# Designing a minibinder against an archaeal ArsR family regulator

The surface we want to cover has two neighbouring parts. One is a set of strands carrying tyrosines, lysines and an isoleucine. The other is helical and presents an arginine and a phenylalanine. Both belong to our target, an ArsR family transcriptional regulator from a Candidatus Lokiarchaeota archaeon. Every structure and binding outcome here is computed rather than measured.

Target sequence: MDSTDYDDILLLGKVLNSKTCLLILQYLASKDASNQELYEKLKNKTKISYRSSIFEALKRIKKAGLVEKYYNDEDKQIKYRLRYKTFSFDFGKLELEME

Our starting binder, with 85 residues in three helices: GFEEKLAEAEKYAKIVRKTVSRLQKSGDITAAANKLAEKSIDYLEHYEIAANSKKEKGFNKYMLKKAKKKEKEFLKALKAFKASQ

Structure prediction before any mutation:
Amino acid sequence: MDSTDYDDILLLGKVLNSKTCLLILQYLASKDASNQELYEKLKNKTKISYRSSIFEALKRIKKAGLVEKYYNDEDKQIKYRLRYKTFSFDFGKLELEME
Amino acid sequence: GFEEKLAEAEKYAKIVRKTVSRLQKSGDITAAANKLAEKSIDYLEHYEIAANSKKEKGFNKYMLKKAKKKEKEFLKALKAFKASQ
């Protein structure tokens, strides 16, 4: 009995239930970005414009496995990038498929 | 200050990335080396966020506390990596 698939599904659900997370994902779909860049771009587009909101949203998105972090030499910053562009979900198998 | 801690984290991130790249090219990459790379990124990121949040005192204090914890985790990973060589 493996409960890992349920945990991954629930983590994705928490991300999809957050406007801040959705805006971050939408931005990352077009451009890799640092925490600071995301804060500057999004700070006036959500009801919560504090740095803590961006930090916590990124943490949630990372925990769900949707992004990865790397050091960008050109900008000398840690940046986030999407691991996947889309997902599909099979209700019968309770299986996520990411691409 | 923050600038010294940030510069130190940046220095380590660069050294670790060069070391990991060399090991990858020579086919000598290990789990300890990959963990070290991961911890160096977390360490640097937390000091970056702390340095950029100086005006938000509550959040800055929280991030500095986390950055110090990530620094300790990195140093532990560095010790483990050196022991594995």

Each step makes substitutions in the best binder so far, which we call the reference.

## Step 1: I49M/E56L

Let's talk about I49M/E56L. In the binder's second helix, I49 rests against target N35 and F55, while E56, in the following loop, forms a salt bridge with target R51. The pair is predicted to hurt binding, so we keep the starting design.

The model cannot place this variant with confidence. Leucine cannot make a salt bridge and methionine is more flexible than isoleucine, but we cannot say which change matters.

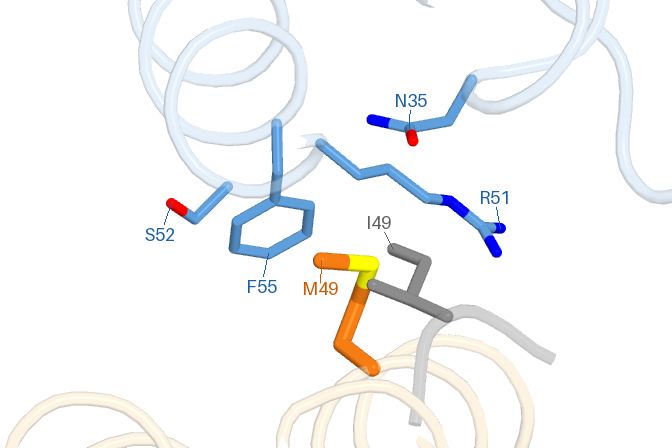
I49M near target N35, R51 and F55, with the old side chain gray, the new one orange and target residues blue. These views use one predicted model apiece and draw its polar contacts as dashes; the text follows the consensus of the predictions, so the two can differ.

## Step 2: I41T

Binder I41, in the second helix, lies against target K69 and I78. Against the reference, I41T is predicted to make a poorer binder, and we drop it.

Threonine reaches the same residues. It is smaller and more polar, though, and probably covers this nonpolar patch less well.

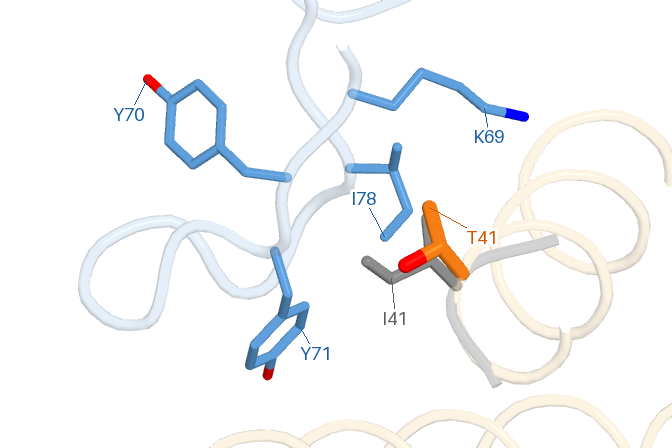
I41T beside target K69, Y70, Y71 and I78.

## Step 3: E48Q

Further along that helix, E48 touches target Q77 and I78 and hydrogen bonds to the I78 backbone. E48Q comes out as probably tighter in the prediction and becomes the reference.

Glutamine hydrogen bonds to the backbone of both target K76 and I78, and still touches Q77. Its amide can donate as well as accept hydrogen bonds, which likely suits an exposed strand backbone. Binder E45 stops packing against target K69 but keeps their salt bridge.

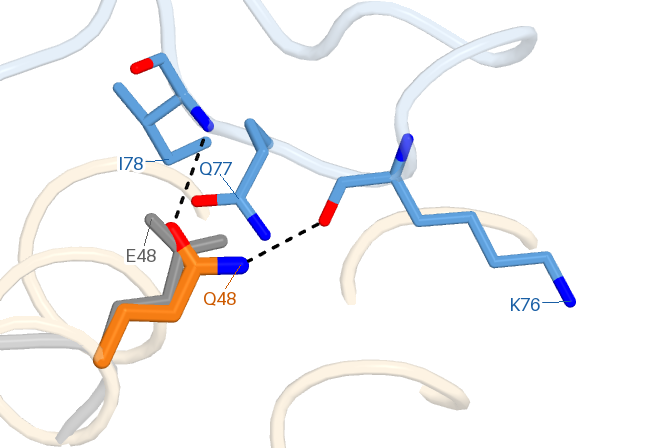
E48Q beside target K76, Q77 and I78.

## Step 4: A37N

Now consider A37N, at a second-helix position with no lasting target contact. It is predicted to help binding, so our reference now carries A37N/E48Q.

Asparagine makes no lasting contact either, which leaves the gain unexplained.

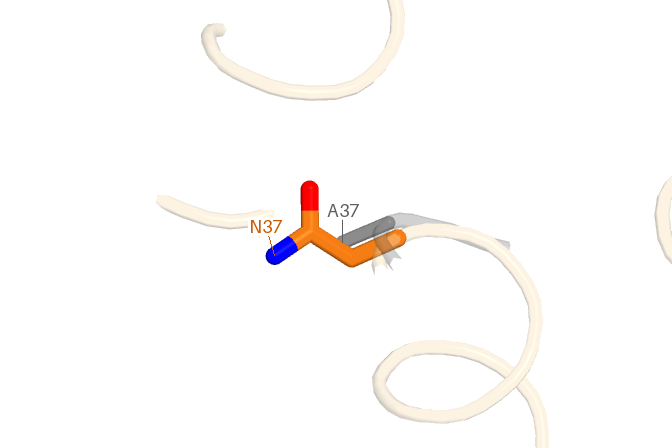
A37N, with no target residue close enough to draw.

## Step 5: E45N

Binder E45, in the second helix, forms a salt bridge with target K69, touches I78 and Y80, and hydrogen bonds to Y80. With E45N, we expect a poorer binder than the reference.

Asparagine keeps the hydrogen bond and the I78 contact, but loses the salt bridge and the packing against Y80. It probably lacks the charge and reach this site favors.

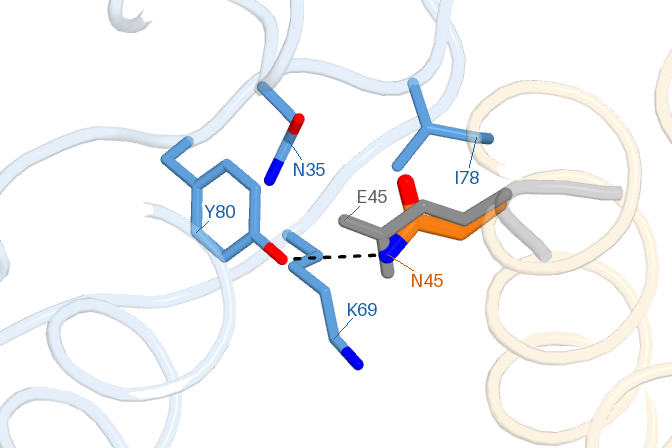
E45N among target K69, I78 and Y80.

## Step 6: I41T

We return to I41T on the updated reference, where the isoleucine still meets target K69 and I78. The prediction is for looser binding.

This time threonine touches only I78, again suggesting that nonpolar bulk is useful here. Binder R17 picks up a contact with target Y71, but the reference stands.

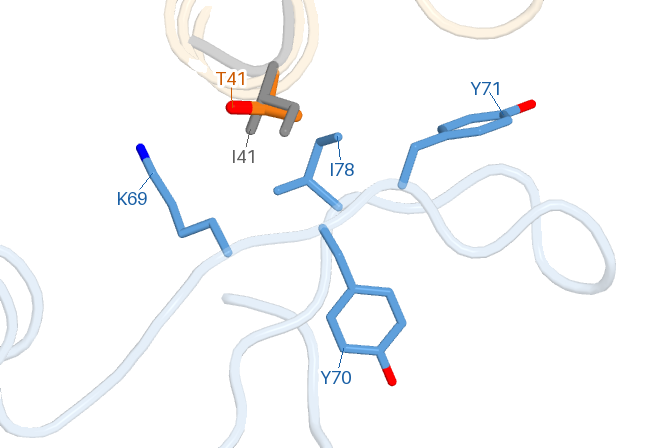
I41T near target K69 and I78.

## Step 7: L75K

Let's turn to L75K, in the binder's third helix, where the leucine has no persistent target contact. Predicted binding is essentially unchanged, and we keep leucine.

Lysine also stays clear of the target, which probably explains why the added charge matters so little.

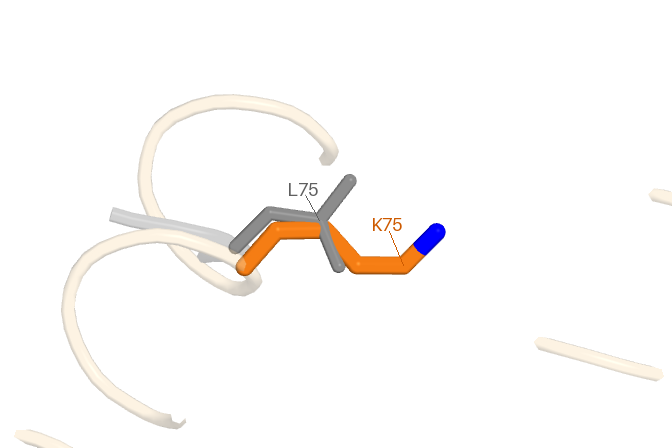
L75K, with no target residue within drawing range.

## Step 8: E45Y/H46R

This step changes two neighbours in the second helix: E45, the partner of target K69, I78 and Y80, and H46, which leans on target F55. E45Y/H46R is predicted to make a much poorer binder, and we discard it.

Tyrosine touches target F55, K69, I78 and Y80 and keeps the Y80 hydrogen bond, but cannot form the salt bridge. Arginine still meets F55. Further away, binder E56 trades its salt bridge with target R51 for contact with Y50, and binder K66 leaves F55. The bulkier pair may disturb the wider fit, though this step cannot divide the blame.

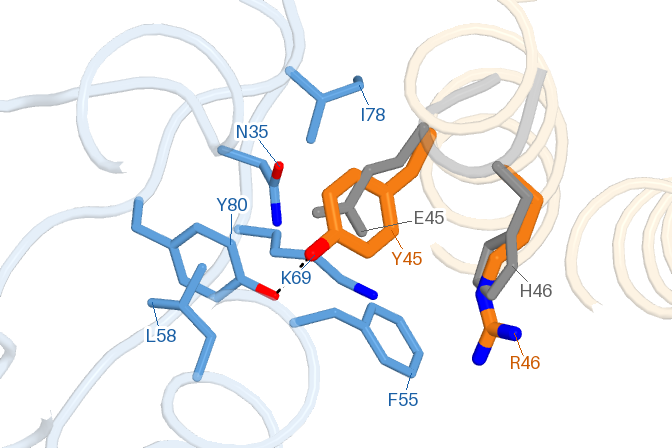
E45Y/H46R among target F55, K69, I78 and Y80.

## Step 9: Q48E

Q48E restores the original glutamate where glutamine bonds to the backbone of target K76 and I78 and touches Q77. It comes out far looser in the prediction, so glutamine stays.

Glutamate only grazes Q77 and I78, and both hydrogen bonds disappear. That supports our reading that this backbone prefers a neutral amide.

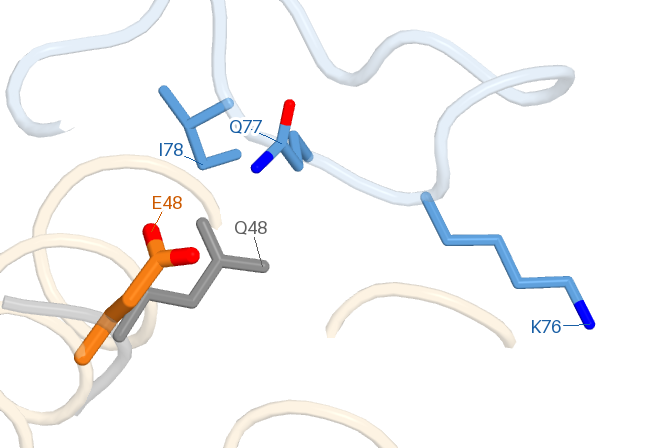
Q48E beside target K76, Q77 and I78.

## Step 10: F59L

Let's look at F59L. In the binder's third helix, F59 sits against target R51, S52 and F55. The substitution is predicted to hurt binding badly, and we leave it behind.

Leucine retains R51 and S52 but misses F55, and binder K66 loses F55 too. Hydrophobic character alone seems insufficient: the broad ring probably provides the reach to span all three residues.

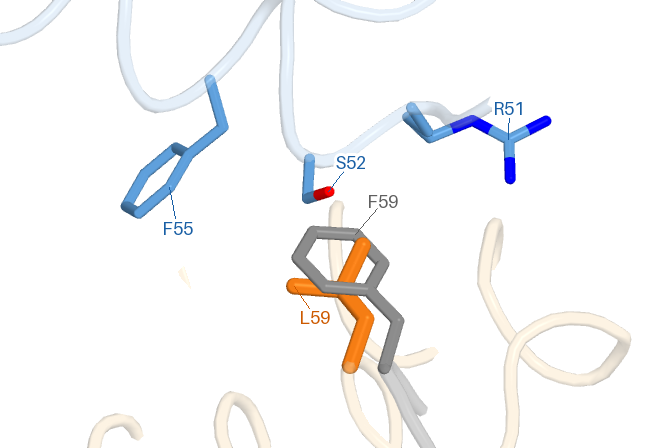
F59L facing target R51, S52 and F55.

## Step 11: Q48D/N52A

Here we change Q48, which bonds to the backbone of target K76 and I78, together with N52, late in the second helix. N52 touches target Q36 and shares a backbone hydrogen bond with R51. We expect Q48D/N52A to bind far more poorly than the reference, which stays.

Aspartate holds no lasting contact, alanine only brushes Q36 and R51, and binder I41 loses target K69. Both new side chains may be too short, but their effects are not separated.

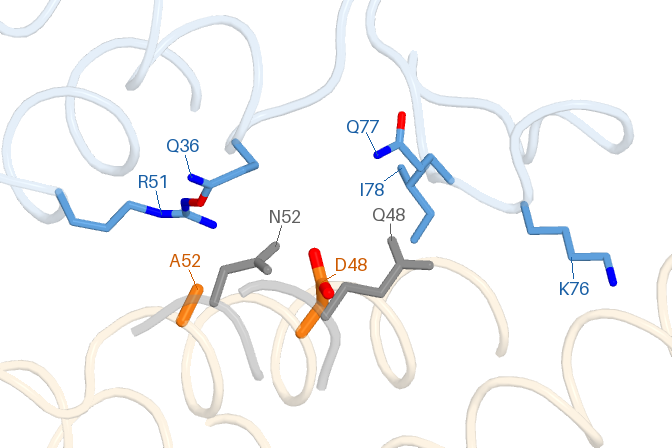
Q48D/N52A near target Q36, R51, K76, Q77 and I78.

## Step 12: H46A

H46A removes the second-helix histidine that leans on target F55. The prediction is practically indistinguishable from the reference, so we retain histidine.

Alanine has no stable target contact, while binder R17 gains one with target Y71. The histidine's contact appears dispensable.

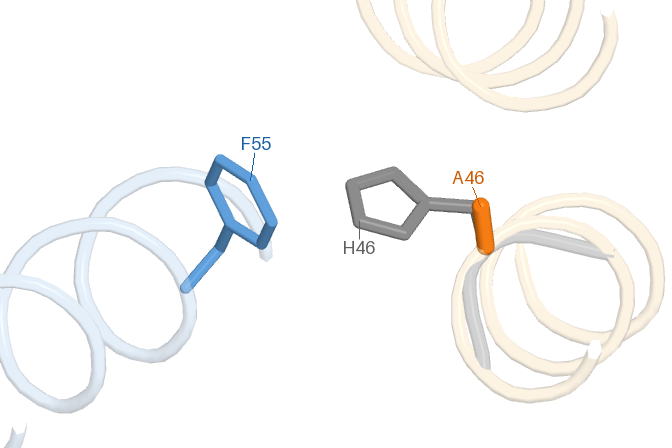
H46A near target F55.

## Step 13: E45Y

Now we take E45Y alone, replacing the glutamate that engages target K69, I78 and Y80. It is predicted to hurt binding and is not kept.

Tyrosine touches all three plus target N35, and hydrogen bonds to Y80. Binder E56 even gains a bond to the target R51 backbone. Yet, as with asparagine, the K69 salt bridge is gone, suggesting that charge matters more than extra packing. The loss is milder than in step 8, so H46R probably added to the damage there.

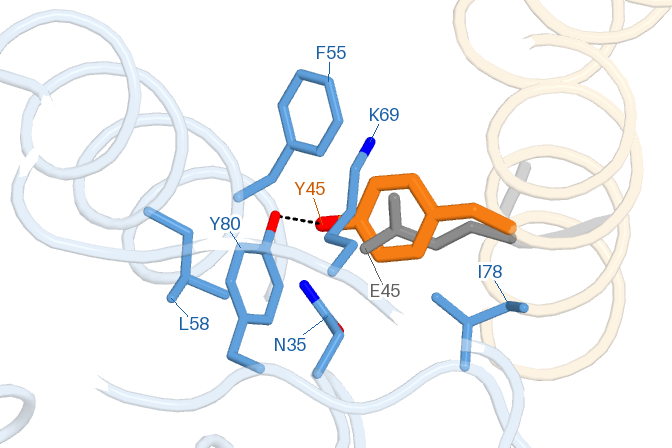
E45Y among target N35, K69, I78 and Y80.

## Step 14: S53I

Binder S53 sits in the loop after the second helix and only skims target R51. S53I is predicted to make a far poorer binder, so serine stays.

Isoleucine hardly touches R51 either, but other contacts shift. Binder N52 loses its backbone hydrogen bond with R51 and swaps packing against target Q36 for a hydrogen bond. Binder Q48 loses its bond to target I78. A bulky, branched side chain may distort the loop and displace these residues.

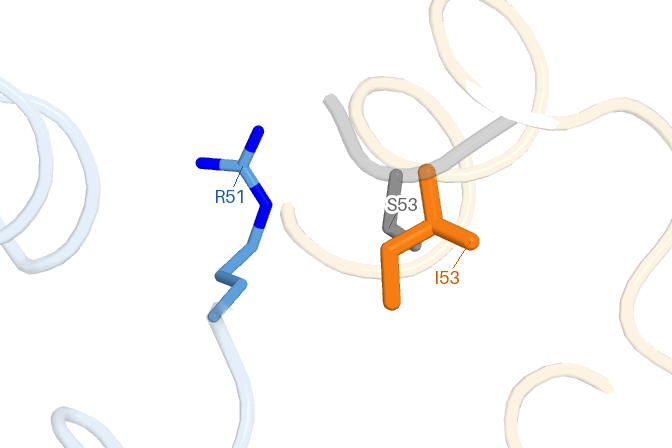
S53I near target R51.

## Step 15: K14R/I41T

In the first helix, K14 touches target Y71; in the second, I41 meets target K69 and I78. K14R/I41T looks about level with the reference in predicted binding, and we adopt neither substitution.

Both new residues keep those partners, although arginine lies near the like-charged target K76. Binder R17 also reaches Y71. Since I41T alone is unfavorable, K14R may compensate, but we have not seen it by itself.

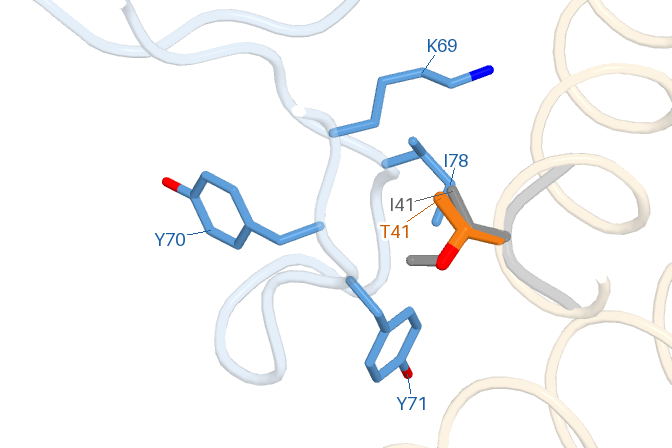
I41T beside target K69, Y71 and I78.

## Step 16: L44F

Let's talk about L44F, where a second-helix leucine nestles against target Y71 and I78. It makes no appreciable difference to predicted binding, and leucine stays.

Phenylalanine keeps both partners and adds target K76, and binder R17 meets Y71. However, binder Q48 loses its hydrogen bond to I78, so gains and losses may cancel.

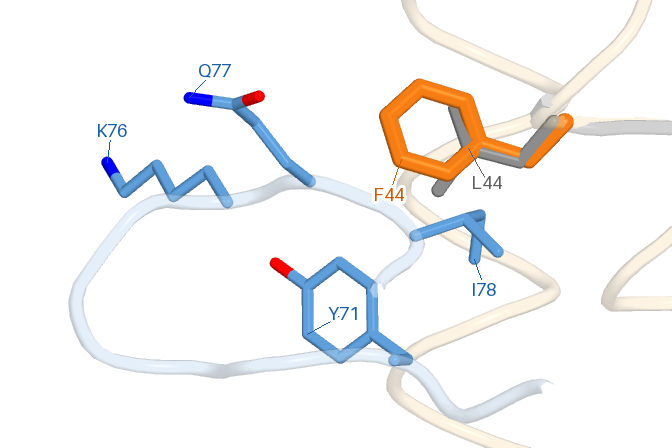
L44F among target Y71, K76 and I78.

## Step 17: H46W/S53V

H46W/S53V changes the histidine on target F55 and the loop serine that skims target R51. Against the reference, we expect a much poorer binder, and we set it aside.

Tryptophan touches F55 and valine touches R51. But binder N52 loses its backbone bond with R51, and binder E56 and F59 stop packing against it. E56 now bonds to target Q36 and approaches the like-charged target E40. The echo of S53I suggests that branching disturbs this loop, though tryptophan may contribute.

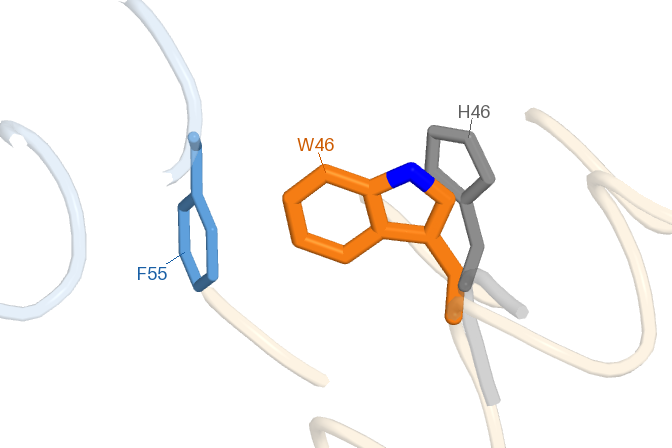
H46W beside target F55.

## Step 18: E56Q/F59D

Binder E56 forms the loop's salt bridge with target R51, and F59 covers target R51, S52 and F55. E56Q/F59D is predicted to be far looser, so the reference holds.

Glutamine scarcely reaches R51. Aspartate touches target Y50 and hydrogen bonds to S52 and the R51 and S52 backbone, but abandons F55, as does binder K66. Binder Q48 also loses its hold on target Q77 and I78. The new bonds apparently cannot replace a salt bridge and a ring together.

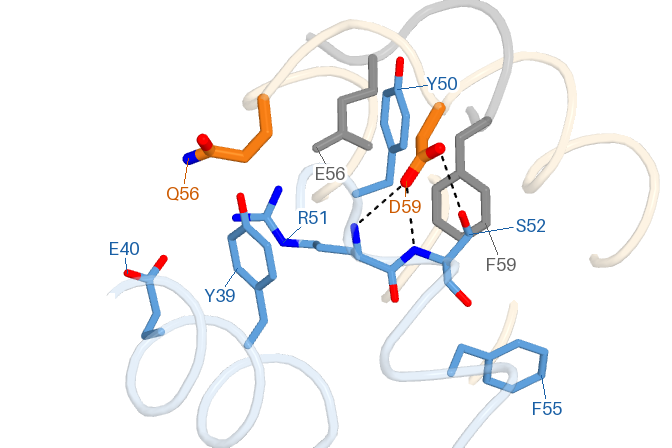
E56Q/F59D near target Y50, R51, S52 and F55.

## Step 19: E10L/R17S

Consider E10L/R17S, in the first helix. Neither E10 nor R17 holds a lasting target contact in the reference. The pair is predicted to help binding and becomes the new reference.

Leucine settles against target Y71 and K76, serine touches Y71, and binder I41 gains target Y70. Leucine plausibly covers the tyrosine ring, while the small serine may let the helix approach. Neither substitution can take the credit alone.

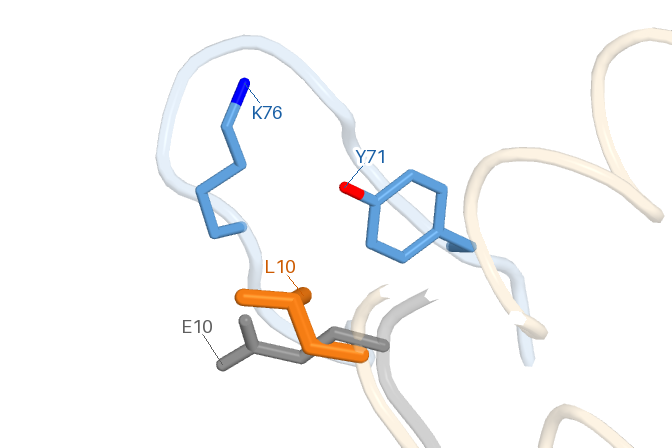
E10L beside target Y71 and K76.

## The design with E10L/R17S/A37N/E48Q

This is our best design overall. It is predicted to bind far better than the start, and its interface is modelled with confidence.

Final sequence: GFEEKLAEALKYAKIVSKTVSRLQKSGDITAAANKLNEKSIDYLEHYQIAANSKKEKGFNKYMLKKAKKKEKEFLKALKAFKASQ

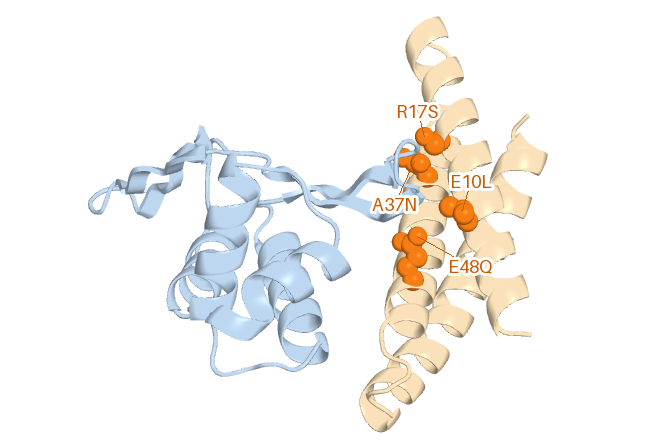
The final complex, with the target pale blue, the binder pale orange and the side chains that differ from the start as orange spheres.

## What the predictions favor

On the target's strands, the predictions favor nonpolar cover with well-placed polar partners. Binder I41 and either leucine or phenylalanine at 44 cover target I78, while L10 and S17, favored as a pair, meet target Y71. Binder position 45 does best with glutamate, facing target K69 and Y80, and position 48 with glutamine, facing the backbone around target K76.

On the helical side, they favor binder F59 across target R51, S52 and F55. Binder I49, N52 and E56 are worth retaining, although they change only in paired substitutions. Serine suits the loop at 53. Asparagine is preferred at 37 without an evident contact, while L75K and H46A make little difference.

The predictions argue against removing the charge at binder position 45, putting an acid at 48, shrinking 41 or 59, and placing branched side chains at 53. Extra contacts alone do not improve predicted binding here, especially when they come at the cost of a salt bridge or a backbone hydrogen bond.